# A nanobody against a ComF family protein

The starting design is a nanobody that sits across a short strand, two helix ends and the neighboring loops of a ComF family protein from a Chloroflexota bacterium. All structures and binding changes described here are computed, not measured.

Target sequence: MRPAGSPADRFLGSDSGTVIGEHLVLAMAALEYEGALRRAMQRLKYGGAARLAGPLAIAALPVLARLLQVSGPAPLVPVPLHPHRLRARGYNQAQLLASALAHGAGLRSLDLLVRTHATERQHRLSRVARLHNLRDAFSMAAEARPPPVVIVVDDILTTSATLEACAGVLRSAGVDRVYGFAIAREV

Starting nanobody: EVQLVESGGGLVQPGGSLRLSCAASGRTDSISVMAWFRQAPGQEREFVAGILIKLGVTLYADSVRGRFTNSRDNSKNTLYLQMNSLRAEDTAVYYCAAETASYTTSTNAGDLFDYWGQGTLVTVSS

Computed backbone of the complex, before any changes:
Amino acid sequence: MRPAGSPADRFLGSDSGTVIGEHLVLAMAALEYEGALRRAMQRLKYGGAARLAGPLAIAALPVLARLLQVSGPAPLVPVPLHPHRLRARGYNQAQLLASALAHGAGLRSLDLLVRTHATERQHRLSRVARLHNLRDAFSMAAEARPPPVVIVVDDILTTSATLEACAGVLRSAGVDRVYGFAIAREV
Amino acid sequence: EVQLVESGGGLVQPGGSLRLSCAASGRTDSISVMAWFRQAPGQEREFVAGILIKLGVTLYADSVRGRFTNSRDNSKNTLYLQMNSLRAEDTAVYYCAAETASYTTSTNAGDLFDYWGQGTLVTVSS
Repeated sequence: MRPAGSPADRFLGSDSGTVIGEHLVLAMAALEYEGALRRAMQRLKYGGAARLAGPLAIAALPVLARLLQVSGPAPLVPVPLHPHRLRARGYNQAQLLASALAHGAGLRSLDLLVRTHATERQHRLSRVARLHNLRDAFSMAAEARPPPVVIVVDDILTTSATLEACAGVLRSAGVDRVYGFAIAREV
Repeated sequence: EVQLVESGGGLVQPGGSLRLSCAASGRTDSISVMAWFRQAPGQEREFVAGILIKLGVTLYADSVRGRFTNSRDNSKNTLYLQMNSLRAEDTAVYYCAAETASYTTSTNAGDLFDYWGQGTLVTVSS
């Protein structure tokens, strides 16, 4: 049995002994990815239920507030969706969640990152090759001017690899501290 | 448009106290965050304390937690920073900042906050 602890106590990386990525200071996830939450997140991601972003963000705000105690006030930066999937889906779920979180917290949401165009054959790569391609998967949006601190937002945190790749791009562009936040964590 | 005016800086001995004020005017009902930053000579500007108005949450940098208290007057558009147990490393120009957050997507990040005061100098010296 997995008793429900506070979502704010779940870190992928921190000074508490959890490995943190090279560029990412730490990341938090608000909720465990299971049951009804898993179904809602899947509907948001694959089922066209864009209106779920608001309720999901509201549920996550207490944990975002705890992250902000560590980071200070900072704008939210959504993980970008591949351009082909954005056109096919009609929205980026991470952007909808970041916008809803920003609205609830009174912060800005900034589209500082873009997904570099990748071939559809990336799913055939080995695990090692996939990790290297992920490092090249993101870049700064044209003419973006990043602030010194940001919080990168994704819908589900499976590993830190995506957030770490985004953080690397942001750090190379001059951001001093990059934090991560997701609505849900996959165990 | 928002204007911010800080006051209350000065010279104080280590262990002493000082209270900073930041008066906001203009379109203040759109303000979503108010915060204090400080900048010591040769250092980057750093976050000190802030209030997220929509969430009703007060944030503090670790370096000041327990010593500084950030508060907002309900009847005024004034942010206060009560600074106790002051140390030499608290010497800096203290800036008030305010955000009228945009919920739309944007690549224009620039500064962390849209509006800044002129700053008020705090010197902690024996």

Residues are numbered sequentially along each chain, without an antibody scheme. The binder's CDR3 follows the target strand from R108 to L110 and reaches the loop around R145, relying heavily on backbone hydrogen bonds. CDR2 meets the helix ends at target L68, Q69, H103 and A105, while CDR1 touches target G106. Binder F47 and F113 rest against target P73.

Each variant is made from, and compared with, the best design so far, called the reference.

## CDR3 and the helix end at target H103

The first variant is A101Q/G110F, in CDR3. Binder A101 has no steady partner, while G110 forms a backbone hydrogen bond with target R145. One would expect this variant to bind far more weakly than the starting design. It cannot be placed reliably on the target. The loop may need glycine's small size or backbone freedom, but the glutamine could also be responsible.

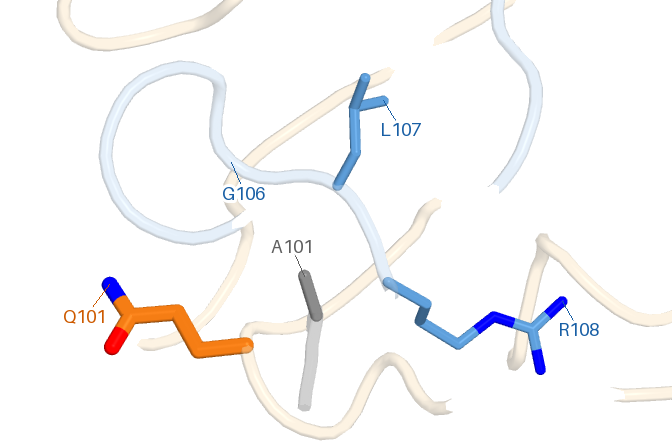
A101Q laid onto the reference pose near target G106, L107 and R108, with the old side chain gray, the new one orange and the target blue. Throughout, dashed lines are the polar contacts of just the one model drawn; the text counts only contacts that most of the models share.

K54L replaces a CDR2 lysine that hydrogen-bonds to target H103, including its backbone. The predicted effect on binding is about neutral, and the lysine stays. Leucine lies against target G106; elsewhere, binder V33 meets target P73 and binder L112 leaves target P147. Nonpolar contact may roughly repay the lost hydrogen bonding.

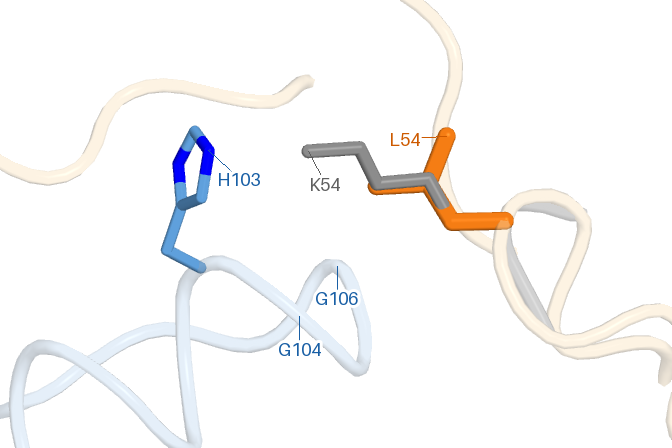
K54L beside target H103, G104 and G106.

E99L removes a CDR3 glutamate that rests against target R108 and forms a salt bridge with it. The mutation is predicted to favor complex formation and is carried forward. Leucine contacts target L107, and binder L112 shifts from target P147 and P148 to P73, A74 and P75. A salt bridge must repay the cost of stripping water from its charges, and an uncharged side chain may simply be cheaper to bury here.

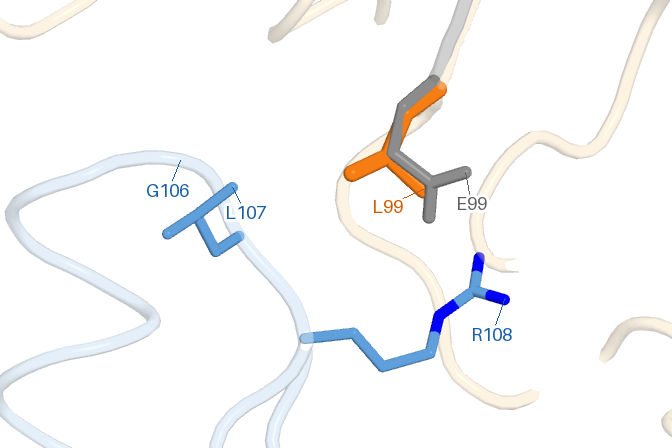
E99L beside target G106, L107 and R108.

Y103V/T107S alters the middle of CDR3, where Y103 hydrogen-bonds to the backbone of target S109 and T107 grazes target R145. Placed in the reference, the pair shifts computed binding very unfavorably. No dependable arrangement of the complex emerges. Valine cannot supply tyrosine's ring or hydroxyl, which may matter, although neither mutation is tested alone.

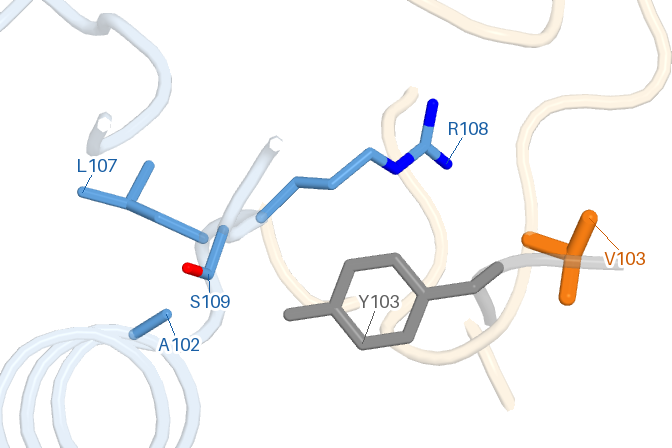
Y103V laid onto the reference pose near target A102, L107, R108 and S109.

T100V swaps a hydroxyl for a methyl group in a CDR3 residue whose backbone bonds to target R108. The expected effect is that binding gets stronger, and this variant becomes the reference. The backbone bond persists, and binder N108 gains contact with target A144. Since the valine side chain finds no partner on the target, it may act by settling the loop's shape.

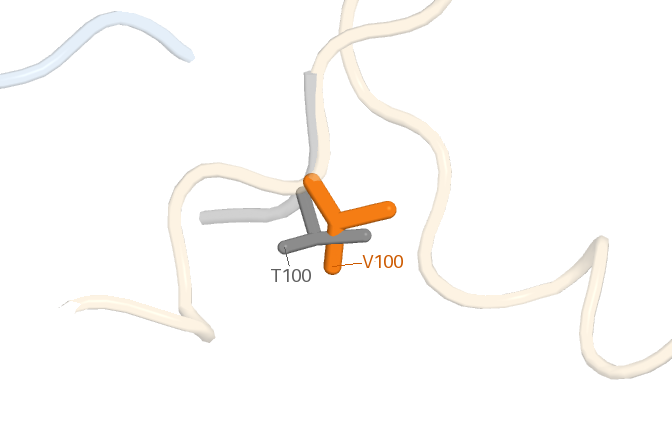
T100V, with no target residue close enough to be drawn.

## CDR2 and the surface around target Q69

K54L/V57L changes binder K54, bonded to the backbone of target H103, and V57, which only brushes target Q69. One would expect this variant to bind about as tightly as the reference, and it is not kept. L54 covers target A105 and G106, and L57 reaches target A65 and Q69, but binder T58 loses its backbone bond to Q69. Added packing and lost polar contacts plausibly cancel.

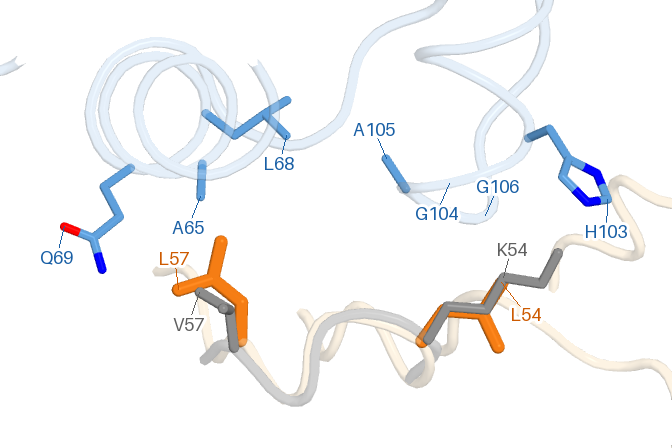
K54L/V57L among target A65, L68, Q69 and H103 to G106.

In L59W/Y103Q, the original leucine spans target L68, Q69, G72 and P73, and the tyrosine now bonds through its backbone to target R108. The modelled effect on binding is strongly negative. Q103 keeps that bond, but W59 holds only G72 and P73. Binder T58 loses its bond to Q69, and binder L112 leaves target A74 and P75, although binder L52 and V57 gain contacts. The bulky indole may disturb the fit, with an unknown contribution from Y103Q.

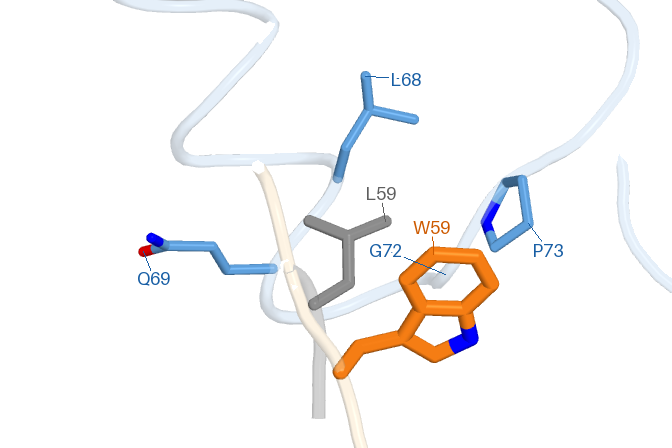
L59W beside target L68, Q69, G72 and P73.

T58I replaces the CDR2 threonine whose backbone bonds to target Q69. It is predicted to leave complex formation essentially unaffected, so the reference stands. Isoleucine preserves the bond, which suggests that this position contributes mainly through its main chain.

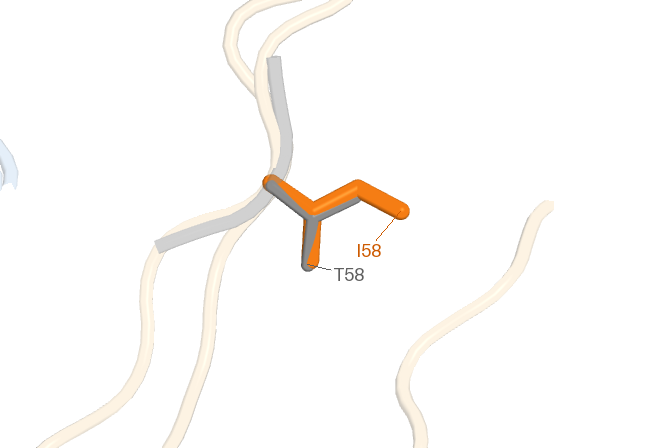
T58I, with no target residue near enough to be shown.

L52H/D114A changes binder L52, in light contact with target L68, A105 and L107, and D114 in CDR3, which forms a salt bridge with target R108. Introduced into the reference, these mutations shift predicted binding sharply for the worse. The variant has no reliable position on the target. A polar ring beside nonpolar residues could be costly, as could depriving R108 of its countercharge.

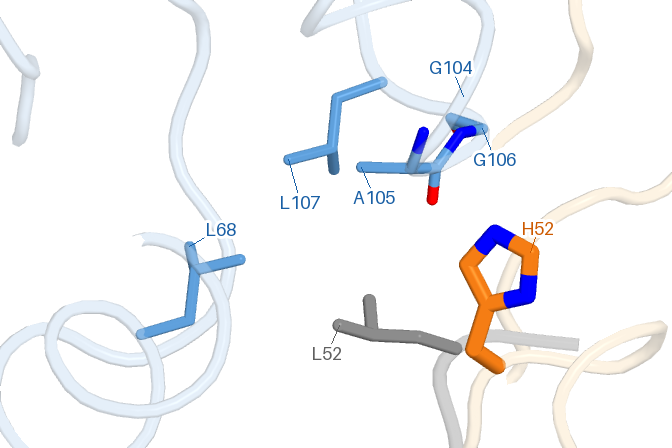
L52H laid onto the reference pose near target L68 and G104 to L107.

## The target strand and its flanking loops

L55V/A109W shortens a CDR2 residue that rests on target A105 and enlarges a CDR3 residue that rests on target L110. The expected result is much weaker binding. V55 only skims target G104 and A105. W109 contacts target L110, L112 and A144, while binder N108 loses its contact with A144. Looser CDR2 packing or a crowded CDR3 could be the cause; the tryptophan's wider reach does not rescue the pair.

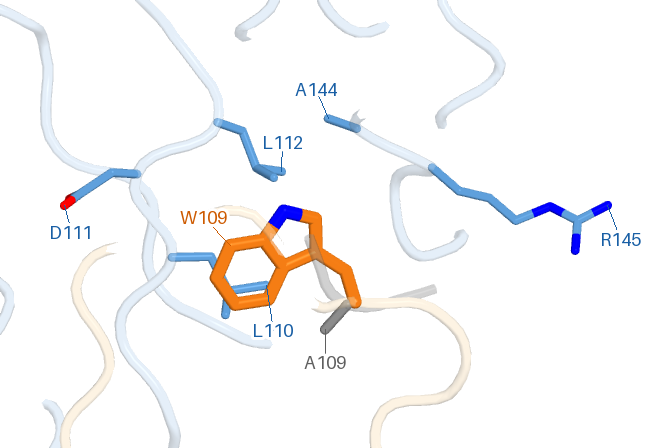
A109W beside target L110, D111, L112, A144 and R145.

S32Y/L99F introduces two aromatic rings. Binder S32 touches target G106 and hydrogen-bonds to its backbone, and binder L99 lies against the adjacent L107. One would expect far weaker binding than with the reference. The complex has no trustworthy predicted geometry, perhaps because there is too little room for one or both rings so near the target backbone.

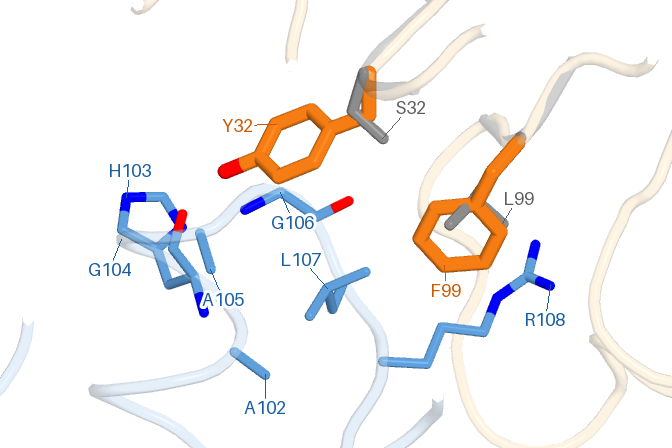
S32Y/L99F laid onto the reference pose along target A102 to R108.

Y103Q/G110L changes two CDR3 residues that make backbone hydrogen bonds, to target R108 and R145 respectively. The computed effect on binding is strongly negative, and the binder's placement is uncertain. Any side chain could in principle leave such bonds intact, so a change in loop shape is a plausible cause.

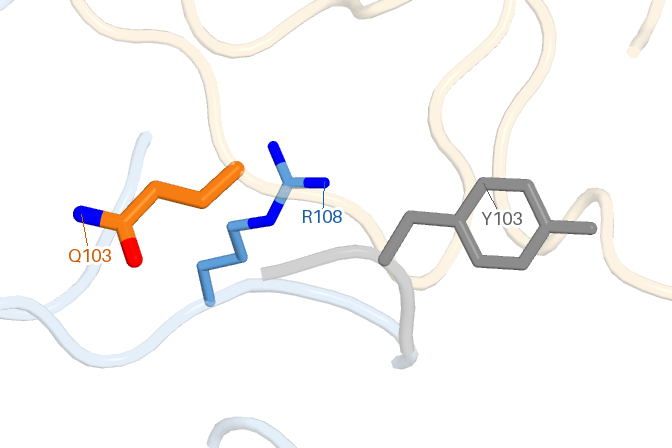
Y103Q laid onto the reference pose near target R108.

G110E/L112R puts charges into CDR3. Binder G110 pairs with the backbone of target R145, while binder L112 covers target P73, A74 and P75 and bonds through its backbone to R108. The pair is predicted to disfavor complex formation greatly, and no clear binding mode is found. Arginine seems ill suited to that nonpolar patch, and the loss of glycine is again a suspect.

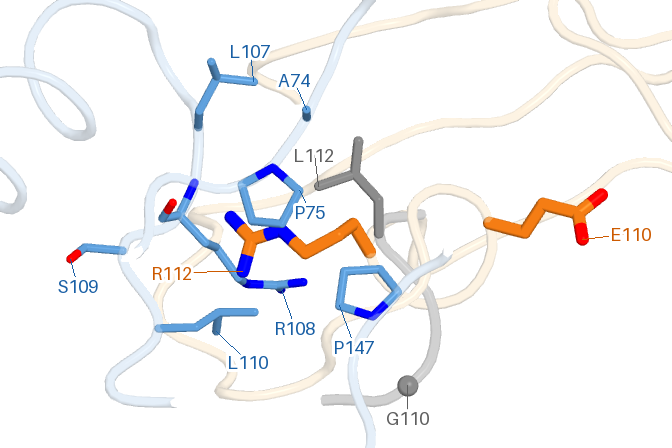
G110E/L112R laid onto the reference pose near target A74, P75, L107 to L110 and P147.

V33I adds one carbon to a CDR1 residue in glancing contact with target G106 and L107. Placed in the reference, it produces a large unfavorable shift in modelled binding. Isoleucine only grazes those residues and target P73. Binder S106 gains a backbone bond with target D111, and binder N108 loses contact with target A144. These small changes do not explain so large an effect.

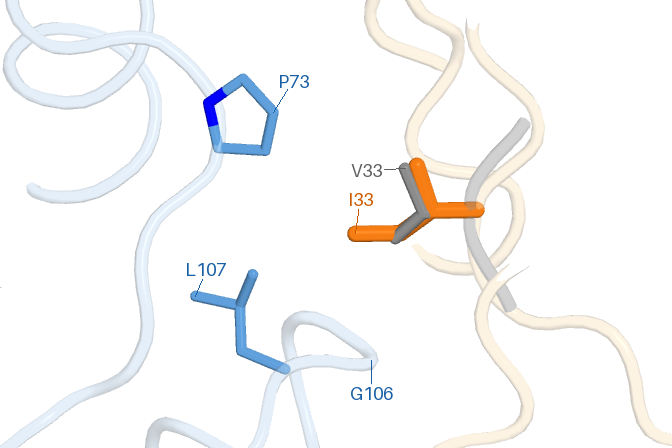
V33I beside target P73, G106 and L107.

K54L/A109G replaces the lysine bonded to the backbone of target H103 and removes the methyl group that rests on target L110. The predicted effect is that binding gets stronger, and both mutations enter the reference. L54 lies against target A105 and G106. G109 makes only faint contact with target L110, L112 and R145, and binder N108 leaves target A144. Since the earlier K54L variants are about neutral, glycine may help by relaxing the CDR3 turn, but it is not tested alone and the two may act together.

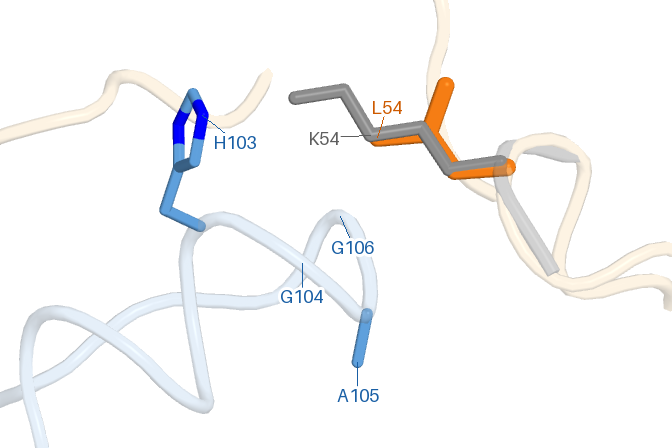
K54L beside target H103, G104, A105 and G106.

S32E/Y103I changes the serine that touches and hydrogen-bonds to target G106, along with a tyrosine that has no persistent target contact in this reference. One would expect the variant to bind much more weakly. It cannot be positioned with confidence. Glutamate may fit poorly where serine approaches the target backbone, or the tyrosine may support CDR3 from within.

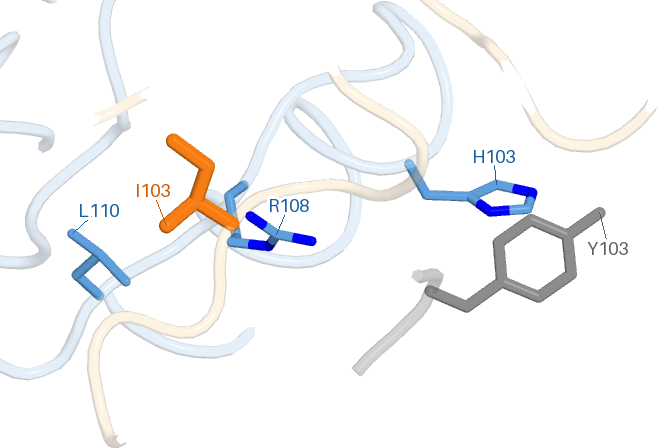
Y103I laid onto the reference pose near target H103, R108 and L110.

L99I/L112Y changes the binder leucines that cover target L107 and the P73 to P75 loop, respectively. The computed effect on binding is about neutral, and neither mutation is kept. I99 merely brushes target G106. Y112 retains the loop contacts, leans on target R108 and hydrogen-bonds to its backbone. Binder S102 also meets that arginine, while binder A101 leaves target G106 and L107. Gains may offset losses, or both positions may tolerate these largely hydrophobic replacements.

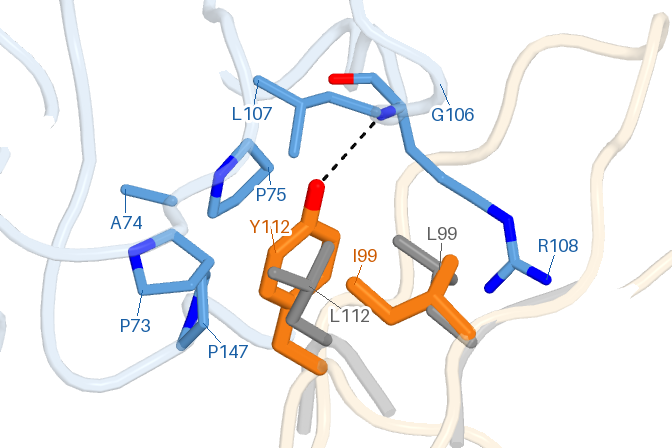
L99I/L112Y among target P73 to P75, G106 to R108 and P147.

## The interface as a whole

The best design carries K54L/E99L/T100V/A109G and is predicted to bind far better than the starting nanobody, with a confidently modelled interface.

Final nanobody: EVQLVESGGGLVQPGGSLRLSCAASGRTDSISVMAWFRQAPGQEREFVAGILILLGVTLYADSVRGRFTNSRDNSKNTLYLQMNSLRAEDTAVYYCAALVASYTTSTNGGDLFDYWGQGTLVTVSS

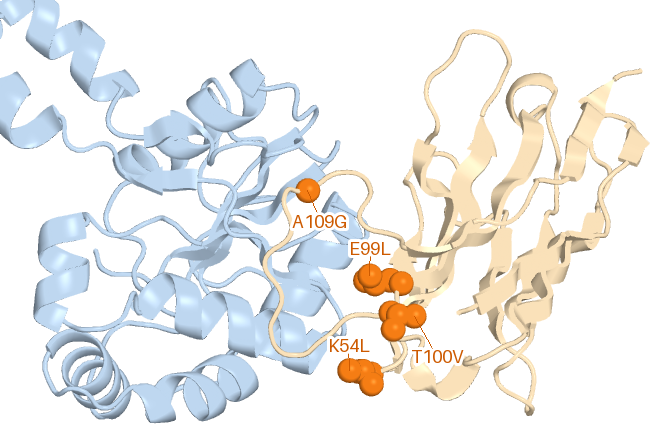
The whole final complex, with the target pale blue, the binder pale orange and the side chains that differ from the start as orange spheres.

The predictions favor a binder that combines backbone hydrogen bonds with moderately sized nonpolar side chains. Binder V100 and L112 bond through their backbones to target R108, binder N108 and G110 to target R145, and binder T58 to target Q69. Binder F47, L59, L112 and F113 gather around target P73, while L54, L55, L99 and A101 cover target A105 to L107. Binder S32 bonds to target G106, and D114 supplies the countercharge for target R108.

The clearest preferences, each resting on a single mutation, are leucine over glutamate at binder position 99, valine over threonine at 100, and valine over isoleucine at 33. Glycine at 109 is favored together with leucine at 54. Positions 54 and 58 tolerate some change, as does the pairing of isoleucine at 99 with tyrosine at 112.

The remaining evidence comes from paired mutations and is less certain. It favors keeping the binder's small S32 and G110, aromatic Y103, acidic D114 and leucines at 52, 55 and 59. It argues against large rings at 32, 59, 99, 109 and 110, and against new charges at 32, 110 and 112.